How does a small protein get a grip on a surface that is both oily and charged? The target, an insertion element IS150 protein InsJ-like helix-turn-helix domain-containing protein from the Bacteroidota/Chlorobiota group, displays leucines and phenylalanines among arginines and glutamates. A binder has to cover the former without stranding the latter away from water or a partner.

The target sequence: MPTDPLRRLGRLEEGGFRRLAARLALLRAYARRRDTEGLSDAQAQAAIAEAFDQRTAAVDAWVYDVYESVTARTLRRWAQQFREEGLQGLIDKHGRRSERSYESYFGAGSELRKVALHYLADHPDCTSTELLDELAQHVDDDALPTRRTVQRFLRKMGG

Our starting design, a three-helix minibinder of 63 residues: SPEAKAYEEFKKDLEKLKEDYKKTLGEKFKKLGGLLQKMIDSLLDMFAENPKEGVEMAEKLFQ

A model of the two together, with the target as the first chain:
């Protein structure tokens, strides 16, 4: 049965789509250079990273509007993620976290909501940074909401 | 050839997925459809440039 990975992309905002497309363009650019010049993956990734910083990489102009720079380490990571997960592997951290709804973090009855409300009661003027630091003591980094999601919680509670 | 047949099948799968995505996005498709087409074109080019890896990529995308 076919999987529909582009269905998951329906939750991305336009910025997330632009970043995904730009990452794919950069991966194609390094792979083409690797093959044309007989380079290793690492050599081609470094060459494209340097060329991109100098604005001479063989990518469409719009890609330079998405990223100001890219490192060889980042290209290697994206290449590995794409190889392992396809398009899903090129969705950035914020896009992957956005697949979790606000409700999974701060919906009624959630443990994070209880922790956040207790902290807010004691610190009614806390910043999103302060609340995020408190939440980080209760969950691992990969289960932590983004600062934007915490700001949304504070906005809803401060109303 | 087997690679050519697999490429054409991949292309058909991507076009079907694009149509399904168009239905999901509704009005947003006008703006996002161009980006989706750029991604589809890149995937087709990557397949054409390395068909063996392209078959594996297609399986991960559509399995």

All structures and binding changes here are computed rather than measured, and reflect how a structure prediction model judges each candidate's interface. We compare each candidate with the working design, the best one so far.

## Lysine at 63

Would Gln63Lys outcompete the starting design for the target? Plausibly not; the two are predicted to be evenly matched. The binder's last residue, Gln63, only grazes target Thr3, and lysine finds no lasting partner. Elsewhere, binder Leu61 gains contact with target Gly86, while binder Tyr21 loses its hydrogen bond to the backbone of target Gly10. The start remains our working design.

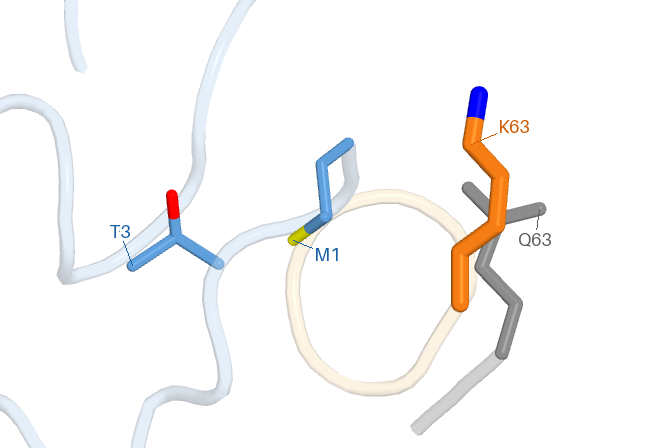
Gln63Lys beside target Met1 and Thr3, with the old side chain in gray, the new one in orange and target residues in blue. Dashes in these pictures mark polar contacts in a single prediction; a bond that most other predictions lack is treated as absent in the text.

## Threonine at 63

If the binder carried Gln63Thr, would it bind more strongly? No, predicted binding stays about the same. Threonine also makes no persistent contact, and the same hydrogen bond to target Gly10 disappears. This chain end seems too peripheral for either change to matter, and we keep glutamine.

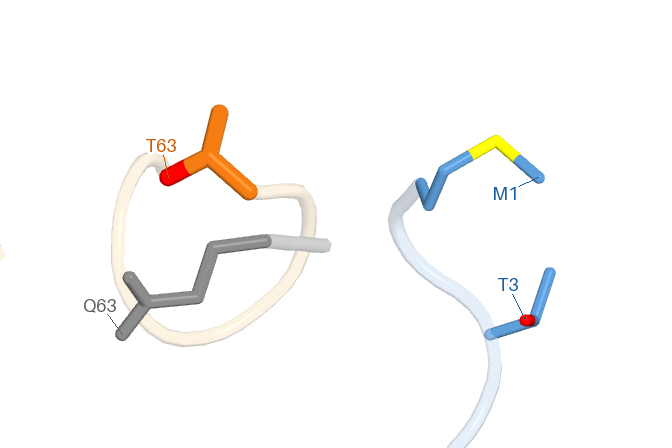
Gln63Thr near target Met1 and Thr3.

## Isoleucine at 39

Does Met39Ile make the binder–target association less stable? No, the modelled association becomes far more stable. In the middle of the binder's second helix, Met39 lies against target Phe17, Leu20, Ala21 and Leu24. Isoleucine trades Phe17 for target Leu87 and keeps the rest, while binder Glu53 gains a salt bridge to target Arg34.

Both side chains are hydrophobic, but isoleucine is shorter, branched and less flexible. It may fit this patch more snugly and give up less freedom on binding. We carry Ile39 forward.

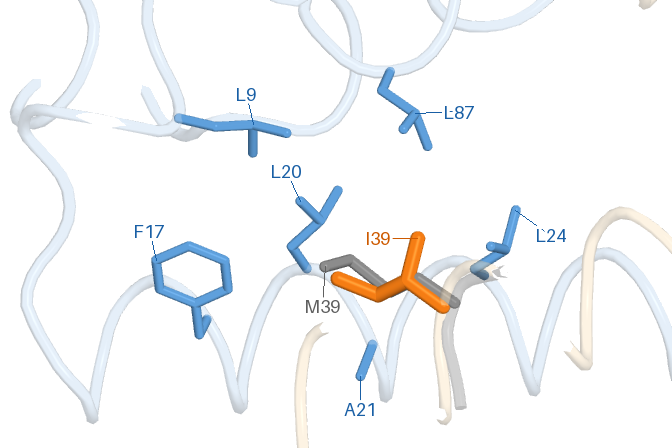
Met39Ile among target Leu9, Phe17, Leu20, Ala21, Leu24 and Leu87.

## Histidine at 46

Would Met46His outcompete our new working design? No, it is predicted to lose by a wide margin. Farther along the second helix, Met46 rests against target Leu24 and Arg28. With histidine, the binder cannot be placed reliably, so we have no new contacts to read. Perhaps a rigid, polar ring is a poor substitute for a flexible chain beside leucine and the hydrocarbon stem of arginine. Methionine stays.

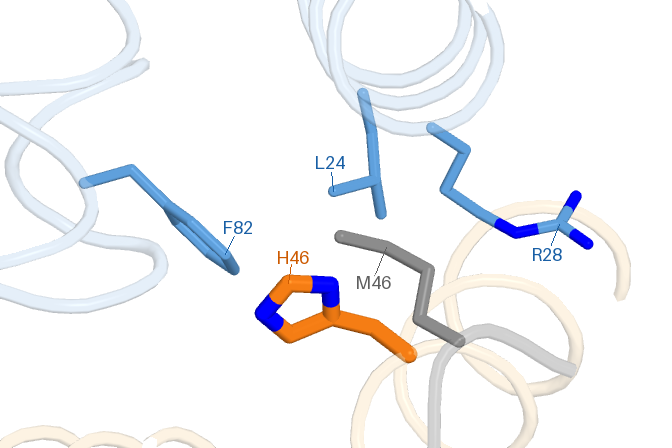
Met46His with target Leu24, Arg28 and Phe82.

## Phenylalanine at 61

If we make Leu61Phe, does binding get stronger? No, it is expected to weaken instead. Leu61, on the binder's third helix, touches target Gly86 and Leu87, whereas phenylalanine retains only Leu87. Notice that a larger side chain need not reach more partners: the ring may be too bulky to settle here. We set it aside.

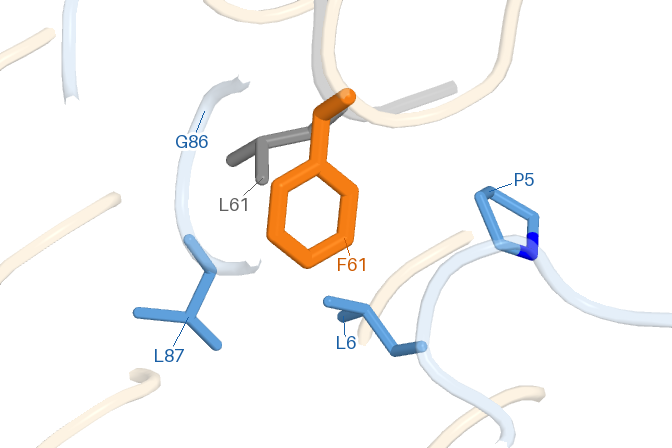
Leu61Phe with target Pro5, Leu6, Gly86 and Leu87.

## Alanine at 38

Does Lys38Ala destabilize the association? Yes, the computed association is much less stable. Lys38, on the binder's second helix, leans against target Trp62, and alanine keeps no hold on the target. The bridge from binder Glu53 to target Arg34 also goes, although binder Lys60 gains a hydrogen bond to the backbone of target Arg83.

We tend to think of lysine as just a charge, but its long carbon chain can cover an aromatic ring. Losing that cover plausibly contributes to the drop, and Lys38 stays.

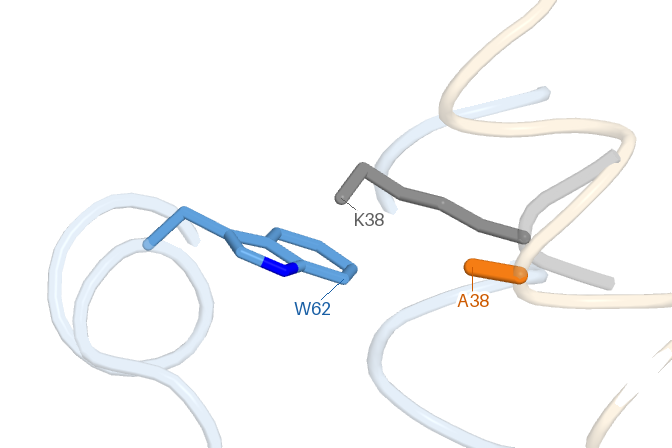
Lys38Ala next to target Trp62.

## Phenylalanine at 53

Would a Glu53Phe candidate beat the working design? No, the prediction puts it far behind. Glu53, on the binder's third helix, pairs with target Arg34, and phenylalanine has no charge to offer in its place. The missing salt bridge is a reasonable suspect, though the new complex is too uncertain to show what the ring does. We retain glutamate.

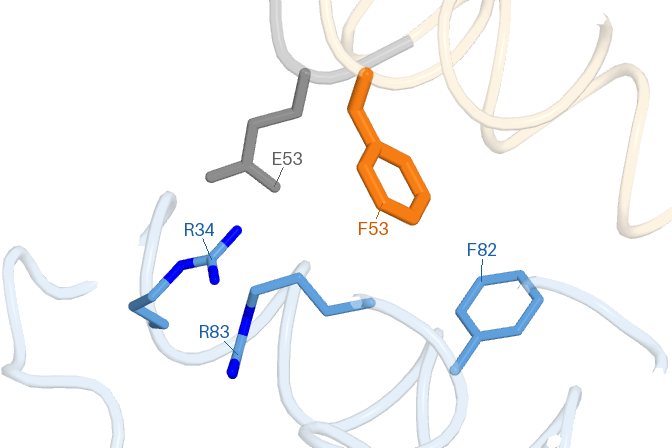
Glu53Phe with target Arg34, Phe82 and Arg83.

## Valine at 61

If the binder carried Leu61Val, would its grip tighten? Yes, predicted binding gets much stronger. Valine gives up leucine's contact with target Gly86, keeps Leu87 and picks up Phe82. Elsewhere, binder Met46 now meets target Leu27, and binder Phe62 meets target Pro2.

Compare the side chains we have seen here: phenylalanine trails leucine, and leucine trails valine. That order suggests that less bulk lets the third helix seat more closely. Val61 joins Ile39 in the working design.

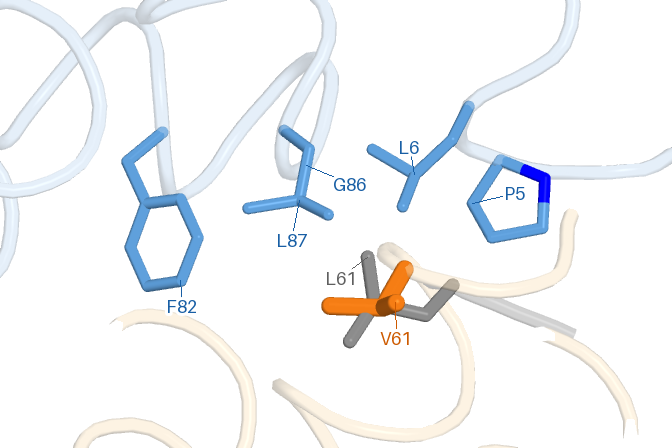
Leu61Val with target Pro5, Leu6, Phe82, Gly86 and Leu87.

## Methionine at 39

With Val61 in place, does the reversal Ile39Met make the association less stable? Yes, far less stable in the model. Methionine keeps isoleucine's target partners, Leu20, Ala21, Leu24 and Leu87, and even adds Phe17, while binder Glu49 gains contact with target Arg32. However, binder Leu43 loses target Leu87, and binder Phe62 loses target Pro2.

Methionine may reach farther at the expense of its neighbours' fit. Isoleucine comes out ahead in both backgrounds, and we keep it.

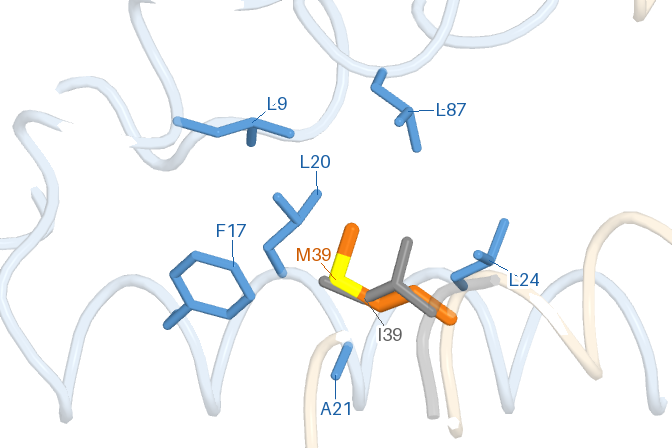
Ile39Met among target Leu9, Phe17, Leu20, Ala21, Leu24 and Leu87.

## Tyrosine at 25

Would Leu25Tyr outcompete the working design? Yes, the prediction is that it would. Leu25 sits in the loop after the binder's first helix and has no regular partner, whereas tyrosine lies against target Leu6 and Gly10. Nearby, binder Leu17 gains target Leu9, and binder Lys28 forms hydrogen bonds to the target backbone at Gly10 and Leu12.

There are costs: binder Tyr21 loses its hydrogen bond to target Gly10, and binder Ser42 and Met46 leave target Leu24. On balance, the longer aromatic side chain appears to extend the interface usefully. We adopt Tyr25.

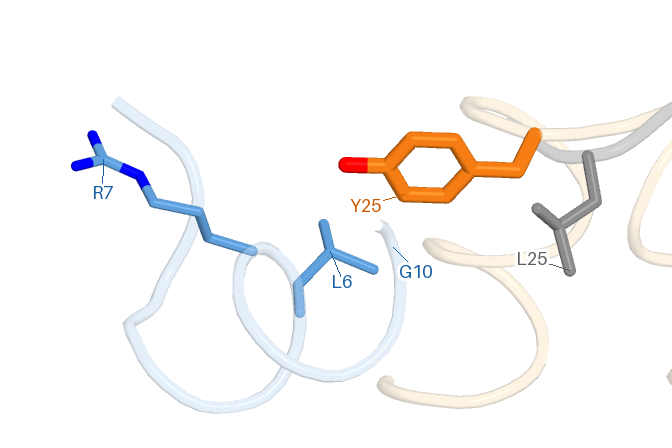
Leu25Tyr beside target Leu6, Arg7 and Gly10.

## Phenylalanine at 21

Would binding strengthen with Tyr21Phe? No, it is expected to stay about the same. Either ring, projecting from the binder's first helix, contacts target Leu6, Leu9 and Phe17. The change removes only a hydroxyl, which in this working design no longer bonds to the target and so seems dispensable. With nothing gained, Tyr21 remains.

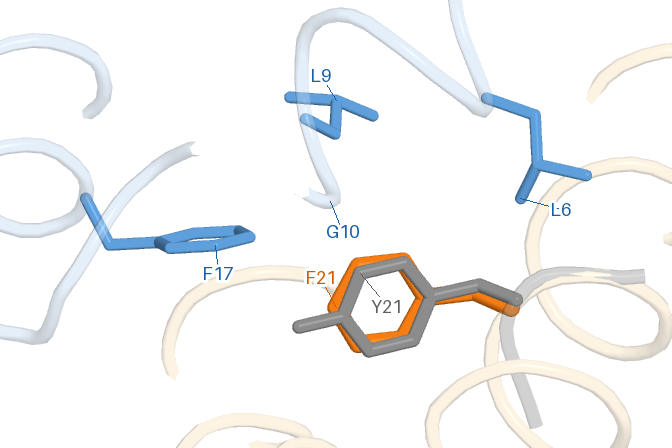
Tyr21Phe with target Leu6, Leu9, Gly10 and Phe17.

## Tyrosine at 24

Does Thr24Tyr make the complex less stable? No, its predicted stability is about the same. Thr24, at the end of the binder's first helix, just brushes target Leu6. Tyrosine lies against target Met1, Pro2 and Leu6 and hydrogen-bonds to the Met1 backbone. The backbone of binder Gln63 also gains a hydrogen bond to target Arg8, while binder Leu17 loses target Pro5.

The added contacts bring no clear advantage, perhaps because the target's chain end is too mobile to be a good anchor. We keep threonine.

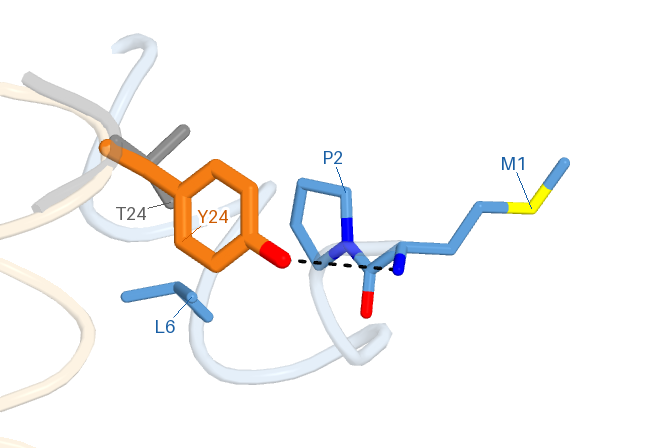
Thr24Tyr near target Met1, Pro2 and Leu6.

## Valine at 49

Would Glu49Val win a contest with the working design? Plausibly not; they look evenly matched in the prediction. Glu49, at the end of the binder's second helix, forms a salt bridge with target Arg28 and touches target Arg32. Valine forfeits the bridge but contacts target Arg32 and Asp35. Meanwhile, binder Asp45 gains a bridge to Arg32 and binder Ser42 returns to target Leu24, which may compensate. Glu49 stays.

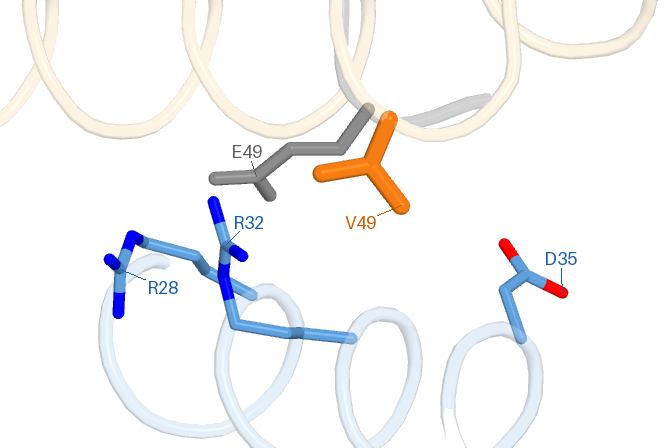
Glu49Val with target Arg28, Arg32 and Asp35.

## Glutamine at 49

If the binder carried Glu49Gln, would it bind more tightly? No, modelled binding is about unchanged. Glutamine keeps glutamate's shape and its contact with target Arg32, but lacks the charge for the bridge to target Arg28. Binder Ser42 and Met46 both regain target Leu24. This particular charge appears optional, though we leave it in place.

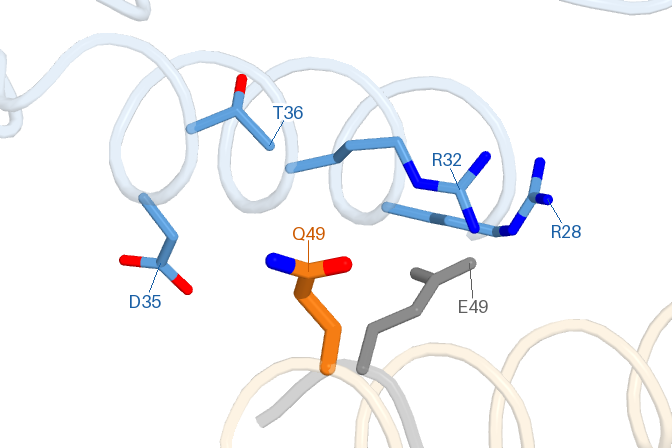
Glu49Gln with target Arg28, Arg32, Asp35 and Thr36.

## Isoleucine at 43

Does Leu43Ile loosen the association? Yes, it is predicted to become less stable. From the binder's second helix, Leu43 reaches target Leu24, Phe82 and Leu87, but isoleucine misses Phe82. Binder Met46 picks up that ring, while binder Lys60 loses target Glu84.

These side chains are isomers, so shape is the likely explanation: leucine branches farther from the backbone, placing its bulk where Phe82 can meet it. We keep Leu43.

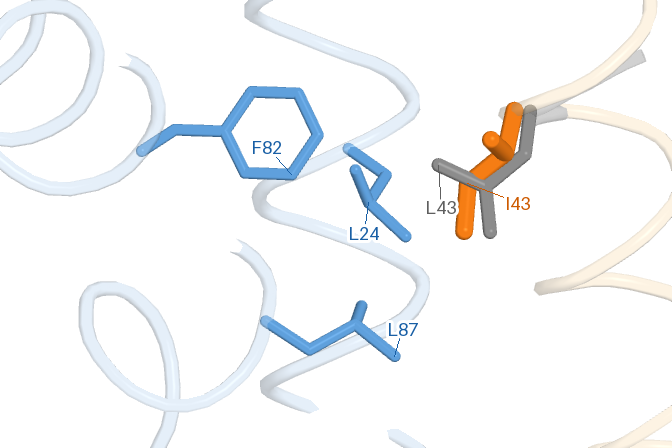
Leu43Ile among target Leu24, Phe82 and Leu87.

## Tyrosine at 49

Would Glu49Tyr outcompete the working design? Probably not; the model has them about level. Tyrosine gives up the bridge to target Arg28, rests against target Arg32 and Asp35, and hydrogen-bonds to target Thr36. As with valine, binder Asp45 bridges to Arg32 and binder Ser42 touches target Leu24. Such different side chains faring alike suggests an adaptable edge of the interface. Glutamate remains.

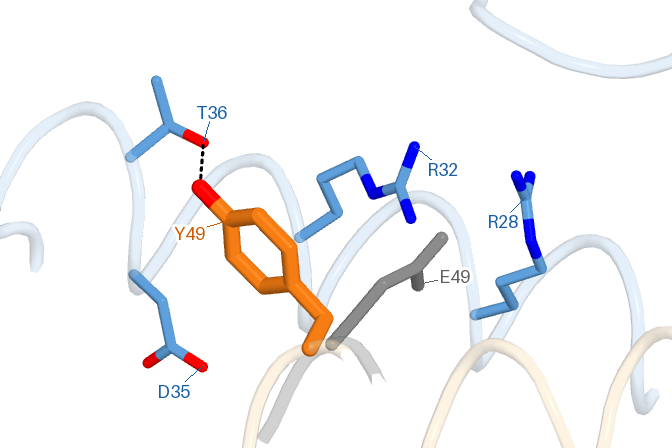
Glu49Tyr with target Arg28, Arg32, Asp35 and Thr36.

## Glutamine at 21

If we make Tyr21Gln, does binding improve? No, it weakens in the prediction. Where tyrosine covers target Leu6, Leu9 and Phe17, glutamine merely skims target Leu6 and Gly10. Binder Asp20 and Tyr25 also lose Leu6, and binder Leu17 loses target Pro5. Recall that phenylalanine is tolerated here, so we can infer that the hydrophobic ring is the useful part. Tyr21 stays.

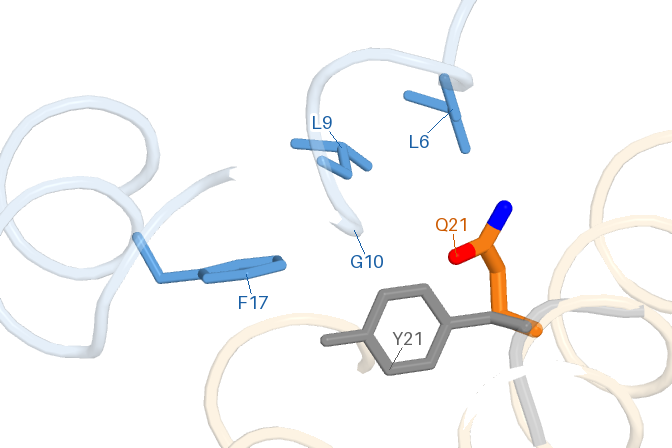
Tyr21Gln with target Leu6, Leu9, Gly10 and Phe17.

## Phenylalanine at 32

Does Leu32Phe make the association less stable? No, computed stability is much the same. Leu32, early in the binder's second helix, contacts target Glu14 and Phe17, and phenylalanine keeps both and adds target Glu13. There seems to be room for a ring, but touching another charged residue probably buries little extra oily surface. We keep leucine.

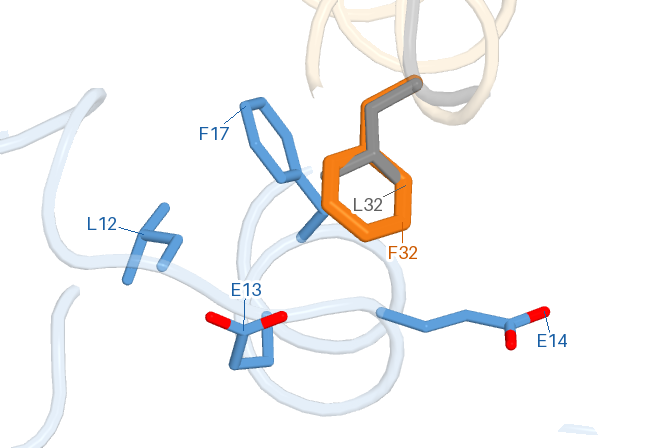
Leu32Phe beside target Leu12, Glu13, Glu14 and Phe17.

## What this target asks of a binder

The best design overall carries Leu25Tyr/Met39Ile/Leu61Val. It is predicted to bind far better than the start, and its interface is modelled with confidence.

Its sequence: SPEAKAYEEFKKDLEKLKEDYKKTYGEKFKKLGGLLQKIIDSLLDMFAENPKEGVEMAEKVFQ

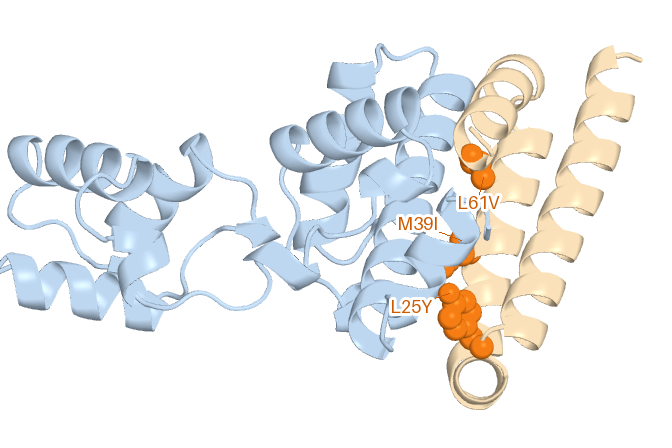
The whole final complex, with the target in pale blue, the binder in pale orange and the side chains changed by Leu25Tyr/Met39Ile/Leu61Val as orange spheres.

What should you take to your own design? The predictions favor a hydrophobic centre with carefully matched shapes. That means isoleucine at binder position 39 against target Phe17, Leu20, Ala21 and Leu24; leucine at 43 and a small valine at 61 against target Phe82 and Leu87; and methionine at 46 beside target Leu27 and Arg28. On one flank they favor aromatic rings: tyrosine or phenylalanine at 21 over target Leu6, Leu9 and Phe17, and tyrosine at 25 over target Leu6 and Gly10. Around the rim, they favor keeping binder Lys38 against target Trp62 and binder Glu53 paired with target Arg34.

Binder positions 24, 32, 49 and 63 accept the changes tried with little predicted effect, even when contacts are added. What the predictions advise against is methionine at 39, isoleucine at 43, extra bulk at 61, polar replacements such as glutamine at 21 or histidine at 46, trimming the lysine at 38 to alanine, and trading the acid at 53 for an oily ring.